# A helical minibinder against a Sphingomonadales carrier domain

The surface covered by this binder runs along a helix of the target, where acidic side chains flank a hydrophobic patch, and continues into the adjoining loop. The target is a carrier domain-containing protein from Sphingomonadales, and the 93-residue binder met it mainly through helices 1 and 2. All structures and binding outcomes here were computed, and none was measured in an assay.

Target sequence: MKNDVIIADIAVMLRNIKRDDNLEIGPNTQISMLGIDSLDFVDLMFMIEERYDILVEFNANTDGTFPFDTVGCAADAVRLLIEQKHQTA

Starting binder: SREEEIERRIERIIEKMKELARQPTPASVVAFGLWAKLLTKVAVENGITDDEDELRRFLQKILDEAMADADDPEAKRLFEEAIERALDAVFHQ

Co-folded model of the target and the binder:
Amino acid sequence: MKNDVIIADIAVMLRNIKRDDNLEIGPNTQISMLGIDSLDFVDLMFMIEERYDILVEFNANTDGTFPFDTVGCAADAVRLLIEQKHQTA
Amino acid sequence: SREEEIERRIERIIEKMKELARQPTPASVVAFGLWAKLLTKVAVENGITDDEDELRRFLQKILDEAMADADDPEAKRLFEEAIERALDAVFHQ
Repeated sequence: MKNDVIIADIAVMLRNIKRDDNLEIGPNTQISMLGIDSLDFVDLMFMIEERYDILVEFNANTDGTFPFDTVGCAADAVRLLIEQKHQTA
Repeated sequence: SREEEIERRIERIIEKMKELARQPTPASVVAFGLWAKLLTKVAVENGITDDEDELRRFLQKILDEAMADADDPEAKRLFEEAIERALDAVFHQ
């Protein structure tokens, strides 16, 4: 699965969470700059698990507010988990 | 209400953490740590508590309940370490 497809999916999820169909979201968009709080991020993680049928096993030891800096970084991490699921399934 | 929405998400996180602790794999330990961090952030950001020791006891209670029928001290130790890392990430960055 290509990162641009996953970025588009995450953008839809973020627009739904923020209830703002006009949010401009691309690979370099910093998630912290979208006004995403911890409750919003919880919703995002559940949406990712449901969309791709994966377990969100992201490293919790990061220094930032969220485990990802940008939407592109999130998409990269999701892609790797999707690929790992197909290798072990 | 806003408070009901927060409580519902906290309940979903708790159930997710219990599911993970009942199926102990390396992946489930990592995911458990993420959800513990998120629970902690939700609690702090929404004014539920700012007390690290209260949160530690709460997270430990979730783990203890999930593993009440298990005899797997190595897995339990790994989940306990994930709790400490989650708390450190929120309180001691």

Each trial changed binder residues in the parent, meaning the best design so far, and was compared with it.

## The edges of the hydrophobic patch

In trial 1, Ser28→Asp + Val42→Ile appeared strongly detrimental to predicted binding. On helix 2, Ile42 still touched target Ser38 and Leu39 but lacked valine's backbone hydrogen bond to Ser38. Asp28, like the serine, only grazed target Leu55, and binder Trp35 lost target Val56. The larger isoleucine may have crowded the interface, though either change could have been responsible.

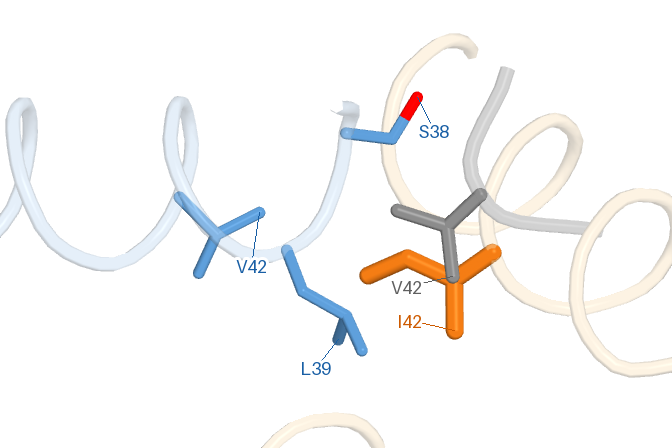
Val42→Ile beside target Ser38, Leu39 and Val42, with the old side chain gray, the new one orange and target residues blue. Here and below, any dashes link polar atoms that lie close in one sampled model; the description keeps to bonds found in a majority of the models.

With Lys16→Arg + Ser28→Asn in trial 2, the binder was expected to bind much less avidly. Arg16, on helix 1, kept the salt bridge to target Glu49 and also reached Leu55. Asn28 made no lasting contact, and binder Trp35 again lost target Val56. These small differences did not readily explain the drop.

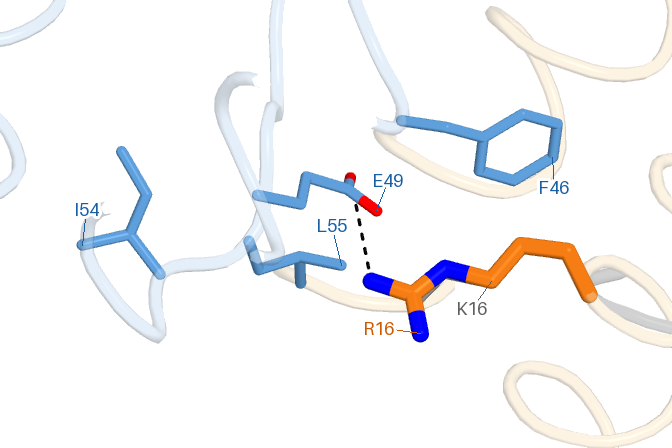
Lys16→Arg near target Phe46, Glu49 and Leu55.

The binder bearing Arg12→Gln + Lys41→Gly, in trial 3, stuck far worse than the parent in the model. Gln12 stayed against target Phe46 but, being neutral, lost the salt bridge to Glu50. Gly41 gave up target Thr65, and glycine also tends to destabilize helices. The pose shifted, and binder Leu20, Val30 and Leu34 lost their contacts with target Leu55, Glu57 and Val56, respectively.

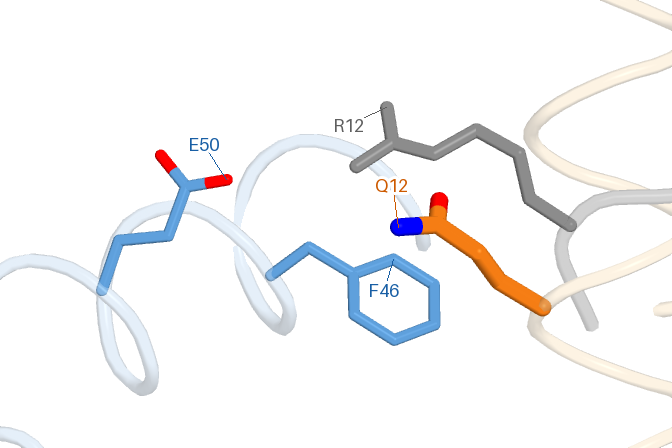
Arg12→Gln near target Phe46 and Glu50.

## Helix 2 across the patch and loop

With Trp35→Tyr + Thr49→Ser in trial 4, the binder was predicted to bind more tightly, and this design became the parent. Tyr35 kept tryptophan's contacts with target Met45, Phe46 and Val56 and added a hydrogen bond to Glu49. Binder Arg9 also gained a salt bridge to target Asp40. Binder position 49, in a loop, had no stable contact either way. Tyrosine plausibly suited a hydrophobic site with an acidic rim, but it was never tested alone.

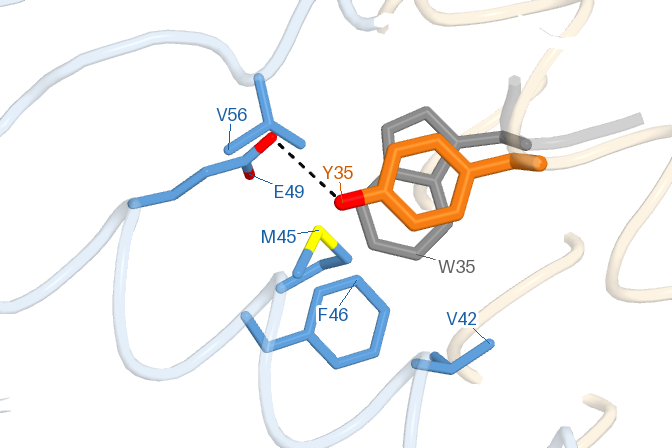
Trp35→Tyr among target Met45, Phe46, Glu49 and Val56.

In trial 5, Lys41→Ala + Val44→Ile + Asn46→Ile appeared beneficial to computed binding, and all three were carried forward. Ala41 only brushed target Ser38 and Thr65, and neither isoleucine held a target contact. However, binder Lys37 now lay against target Thr65, where Lys41 had been, and binder Leu34 reached target Pro67. Shortening residue 41 may have let the loop settle closer, although the direct contacts left the gain unexplained.

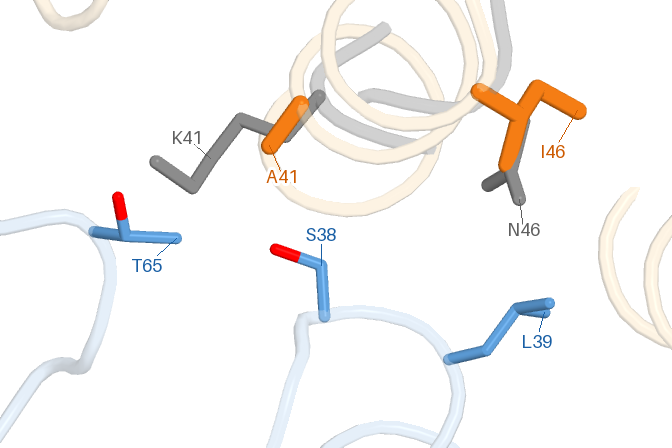
Lys41→Ala and Asn46→Ile with target Ser38, Leu39 and Thr65.

With Ile6→Val + Lys37→Ala + Ala89→Gln in trial 6, the modelled binder bound less avidly, so the parent was kept. Lys37 had hydrogen-bonded to the target backbone at Ala60, Thr62 and Gly64, which alanine's methyl group could not do. Binder Leu34 also lost target Phe58 and Pro67. Val6 retained target Leu39, and Gln89 on helix 4 bonded to the Ala60 backbone, apparently without making up the loss.

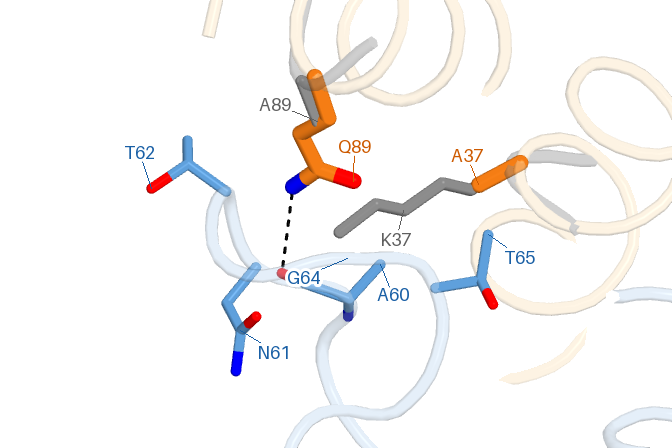
Lys37→Ala and Ala89→Gln beside target Ala60, Thr62, Gly64 and Thr65.

## Hydrophobic contacts along both helices

The binder bearing Leu20→Glu + Ala27→Leu + Ala31→Val, in trial 7, was predicted to stick far worse than the parent. No reliable pose emerged, so the new contacts were unknown. All three original residues had been close to target Leu55. A charge and two bulkier side chains may have been too much for this nonpolar spot.

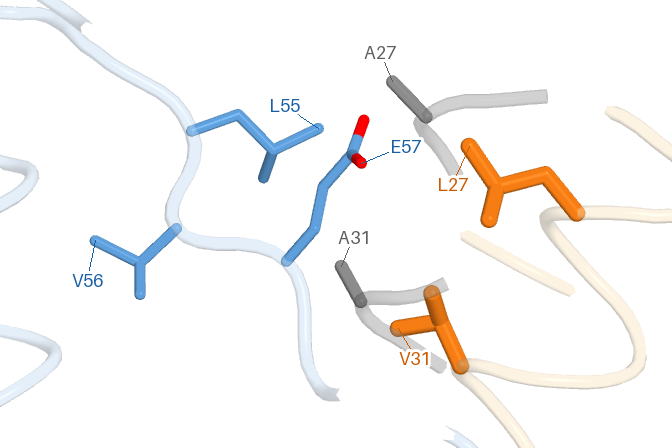
Ala31→Val and Ala27→Leu near target Leu55, Val56 and Glu57.

With Leu38→Glu + Glu45→Asp in trial 8, the binder appeared to bind much less tightly in the prediction. Glu38 occupied leucine's place against target Phe41 and Val42, probably at the cost of burying a charge. The shorter Asp45 kept a hydrogen bond to target Ser38 but lost the one to its backbone. Binder Leu34 slipped from target Phe58 and Pro67.

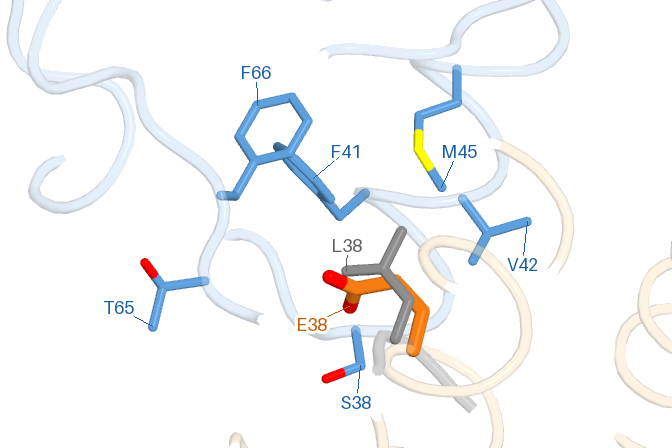
Leu38→Glu facing target Phe41, Val42 and Met45.

In trial 9, Lys37→His + Leu38→Phe appeared detrimental to modelled binding. Phe38 kept target Phe41 and Val42 and spread to Ser38, Met45 and Phe66. His37 still bonded to the target's Gly64 backbone but lost Ala60, Thr62 and Thr65. The broader hydrophobic contact either failed to offset the weaker hold on the loop or was itself too bulky.

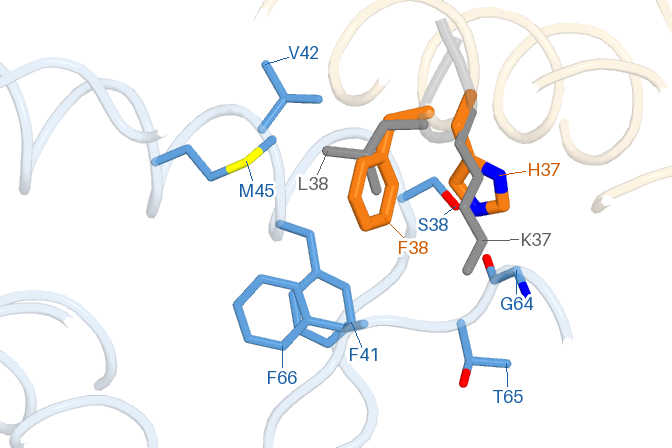
Leu38→Phe and Lys37→His with target Phe41, Val42, Gly64 and Phe66.

With Ile13→Gln + Leu20→Phe + Ser28→Ala in trial 10, the binder was expected to bind far less avidly, and its position was uncertain. In the parent, Ile13 had rested on target Val42 and Leu20 on target Leu55. Polar glutamine may have matched the first site poorly, and phenylalanine may have overfilled the second.

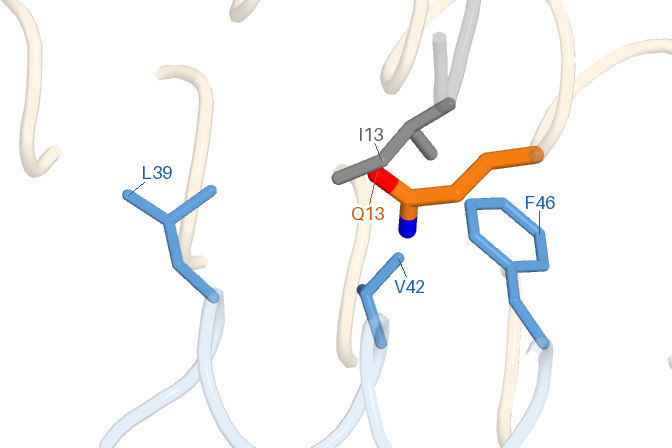
Ile13→Gln near target Leu39, Val42 and Phe46.

The binder bearing Arg9→Leu + Ile10→Met + Leu34→Gln, in trial 11, was computed to stick much worse than the parent and could not be placed with confidence. Leucine could not reproduce Arg9's salt bridges to target Asp40 and Asp43. Glutamine put a polar group where Leu34 had met target Phe58 and Pro67. Either could have mattered, whereas Ile10 had only skimmed target Leu39.

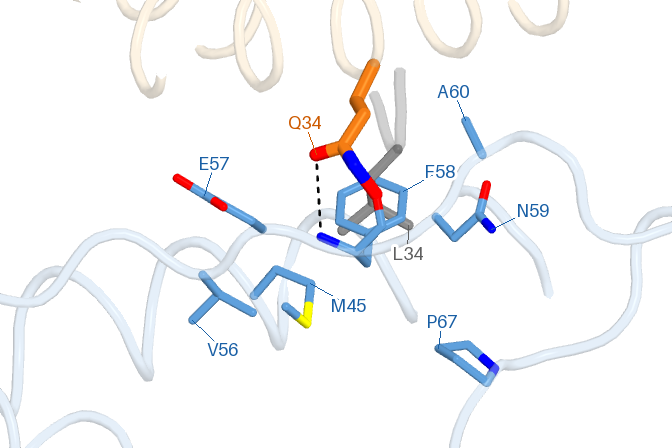
Leu34→Gln near target Phe58, Ala60 and Pro67.

## The target loop and its surroundings

With Ile13→Met + Lys37→Ile + Gln93→Phe in trial 12, predicted binding was far less tight, and no dependable pose was found. Met13 preserved the nonpolar character facing target Val42. The other new side chains could not form hydrogen bonds, whereas Lys37 had bonded to the target loop and the terminal Gln93 to its Asp63 backbone.

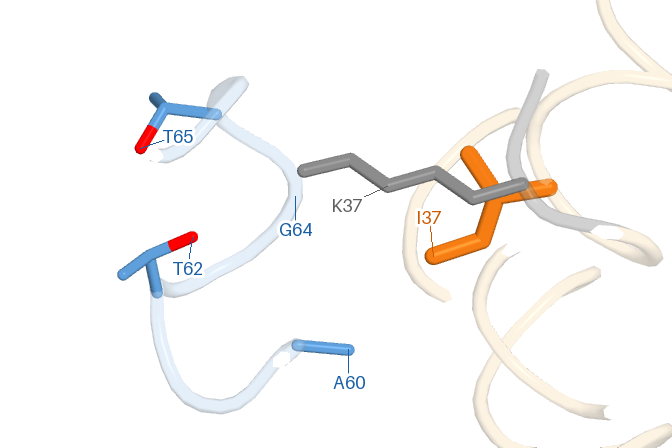
Lys37→Ile beside target Ala60, Thr62, Gly64 and Thr65.

In trial 13, Gly33→Asp + Lys37→Gln + Ala41→Ser appeared unfavorable for computed binding. Asp33 found no steady partner, and Ser41 just brushed target Ser38. Gln37 only grazed target Gly64, while binder Leu34 lost target Phe58 and Pro67. Polarity alone seemed insufficient at position 37, where lysine's reach and charge probably suited the backbone carbonyls.

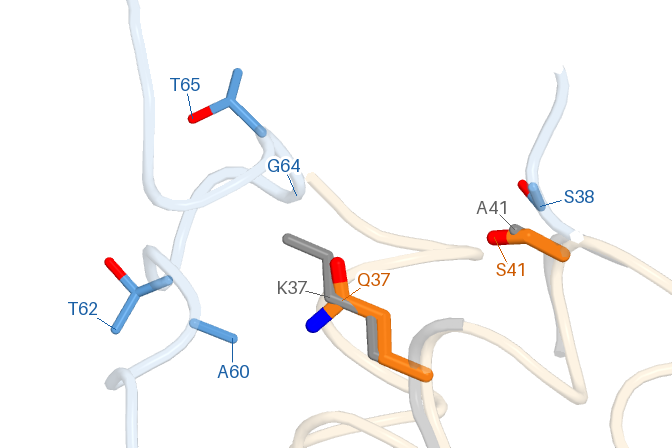
Lys37→Gln and Ala41→Ser with target Ser38, Thr62, Gly64 and Thr65.

With Ala31→Ser + Val42→Ala + Gln93→Asn in trial 14, the binder was expected to bind about as before, and the changes were not adopted. Ser31 kept target Leu55 and added a hydrogen bond to the Val56 backbone. Ala42 retained target Leu39 but lost Ser38, and Asn93 preserved the bond to the target's Asp63 backbone. Small gains and losses may have cancelled.

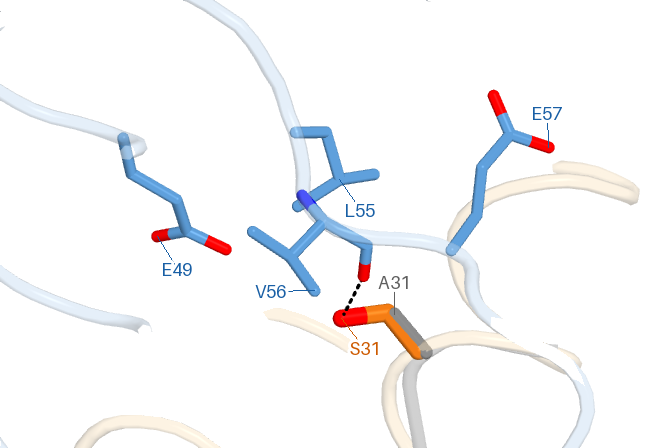
Ala31→Ser near target Leu55, Val56 and Glu57.

The binder bearing Ile13→Met + Leu20→Ala + Lys37→Tyr, in trial 15, stuck far worse than the parent in the model. Met13 maintained contact with target Val42, but Ala20 no longer reached Leu55. Tyr37 leaned on target Ala60 without any of lysine's hydrogen bonds. Weakening both the hydrophobic edge and the loop contact was a likely cause.

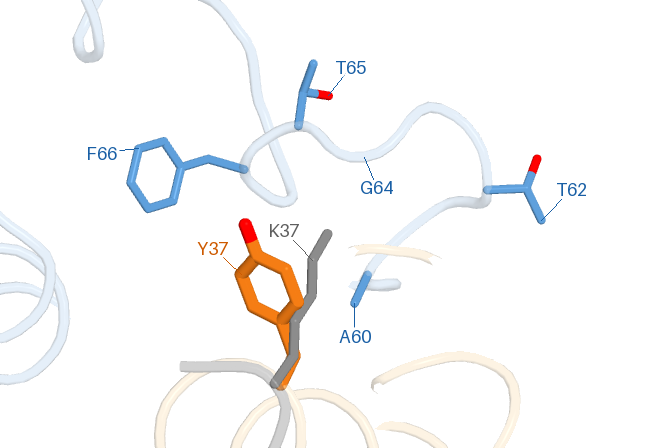
Lys37→Tyr beside target Ala60, Thr62 and Gly64.

With Lys37→Met + Glu45→Ile in trial 16, the binder was predicted to bind much less tightly and had no trustworthy pose. Methionine resembles lysine in shape but lacks its amino group. Isoleucine removed the charge near target Asp37, but also the carboxylate that had bonded to Ser38. Losing both polar anchors probably outweighed any relief from repulsion.

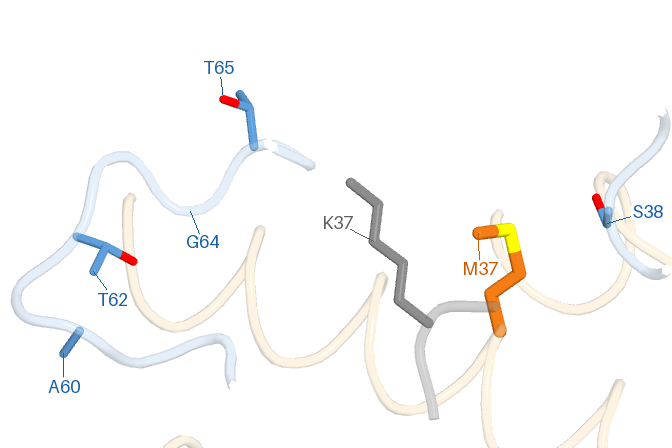
Lys37→Met near target Ala60, Thr62, Gly64 and Thr65.

## The interface as a whole

The best design came from trial 5 and carried Trp35→Tyr + Lys41→Ala + Val44→Ile + Asn46→Ile + Thr49→Ser. It had a confidently modelled interface and better predicted binding than the starting design.

Its sequence: SREEEIERRIERIIEKMKELARQPTPASVVAFGLYAKLLTAVAIEIGISDDEDELRRFLQKILDEAMADADDPEAKRLFEEAIERALDAVFHQ

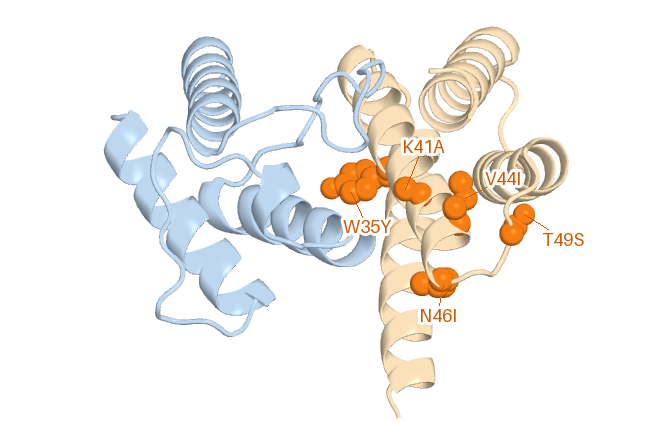
The final complex, with the target pale blue, the binder pale orange and side chains that differ from the start as orange spheres.

Because changes always came in groups, the preference at any single position remains an inference. The predictions favored a nonpolar center, with binder Ile13 and Leu38 on target Val42, Leu20 on Leu55, and Leu34 on Phe58 and Pro67. At binder position 35 they favored tyrosine, which covered target Met45, Phe46 and Val56 while bonding to Glu49. Small side chains fitted at binder positions 31, 41 and 42.

Around that center, the predictions favored binder Arg9 against target Asp40 and Asp43, Lys16 against Glu49, and Glu45 hydrogen-bonded to Ser38. Binder Lys37 suited the backbone of the target loop, and every design that replaced it fared worse. They argued against putting charged or polar side chains in place of the central leucines and isoleucine, crowding target Leu55, or trading these hydrogen bonds and salt bridges for hydrophobic bulk.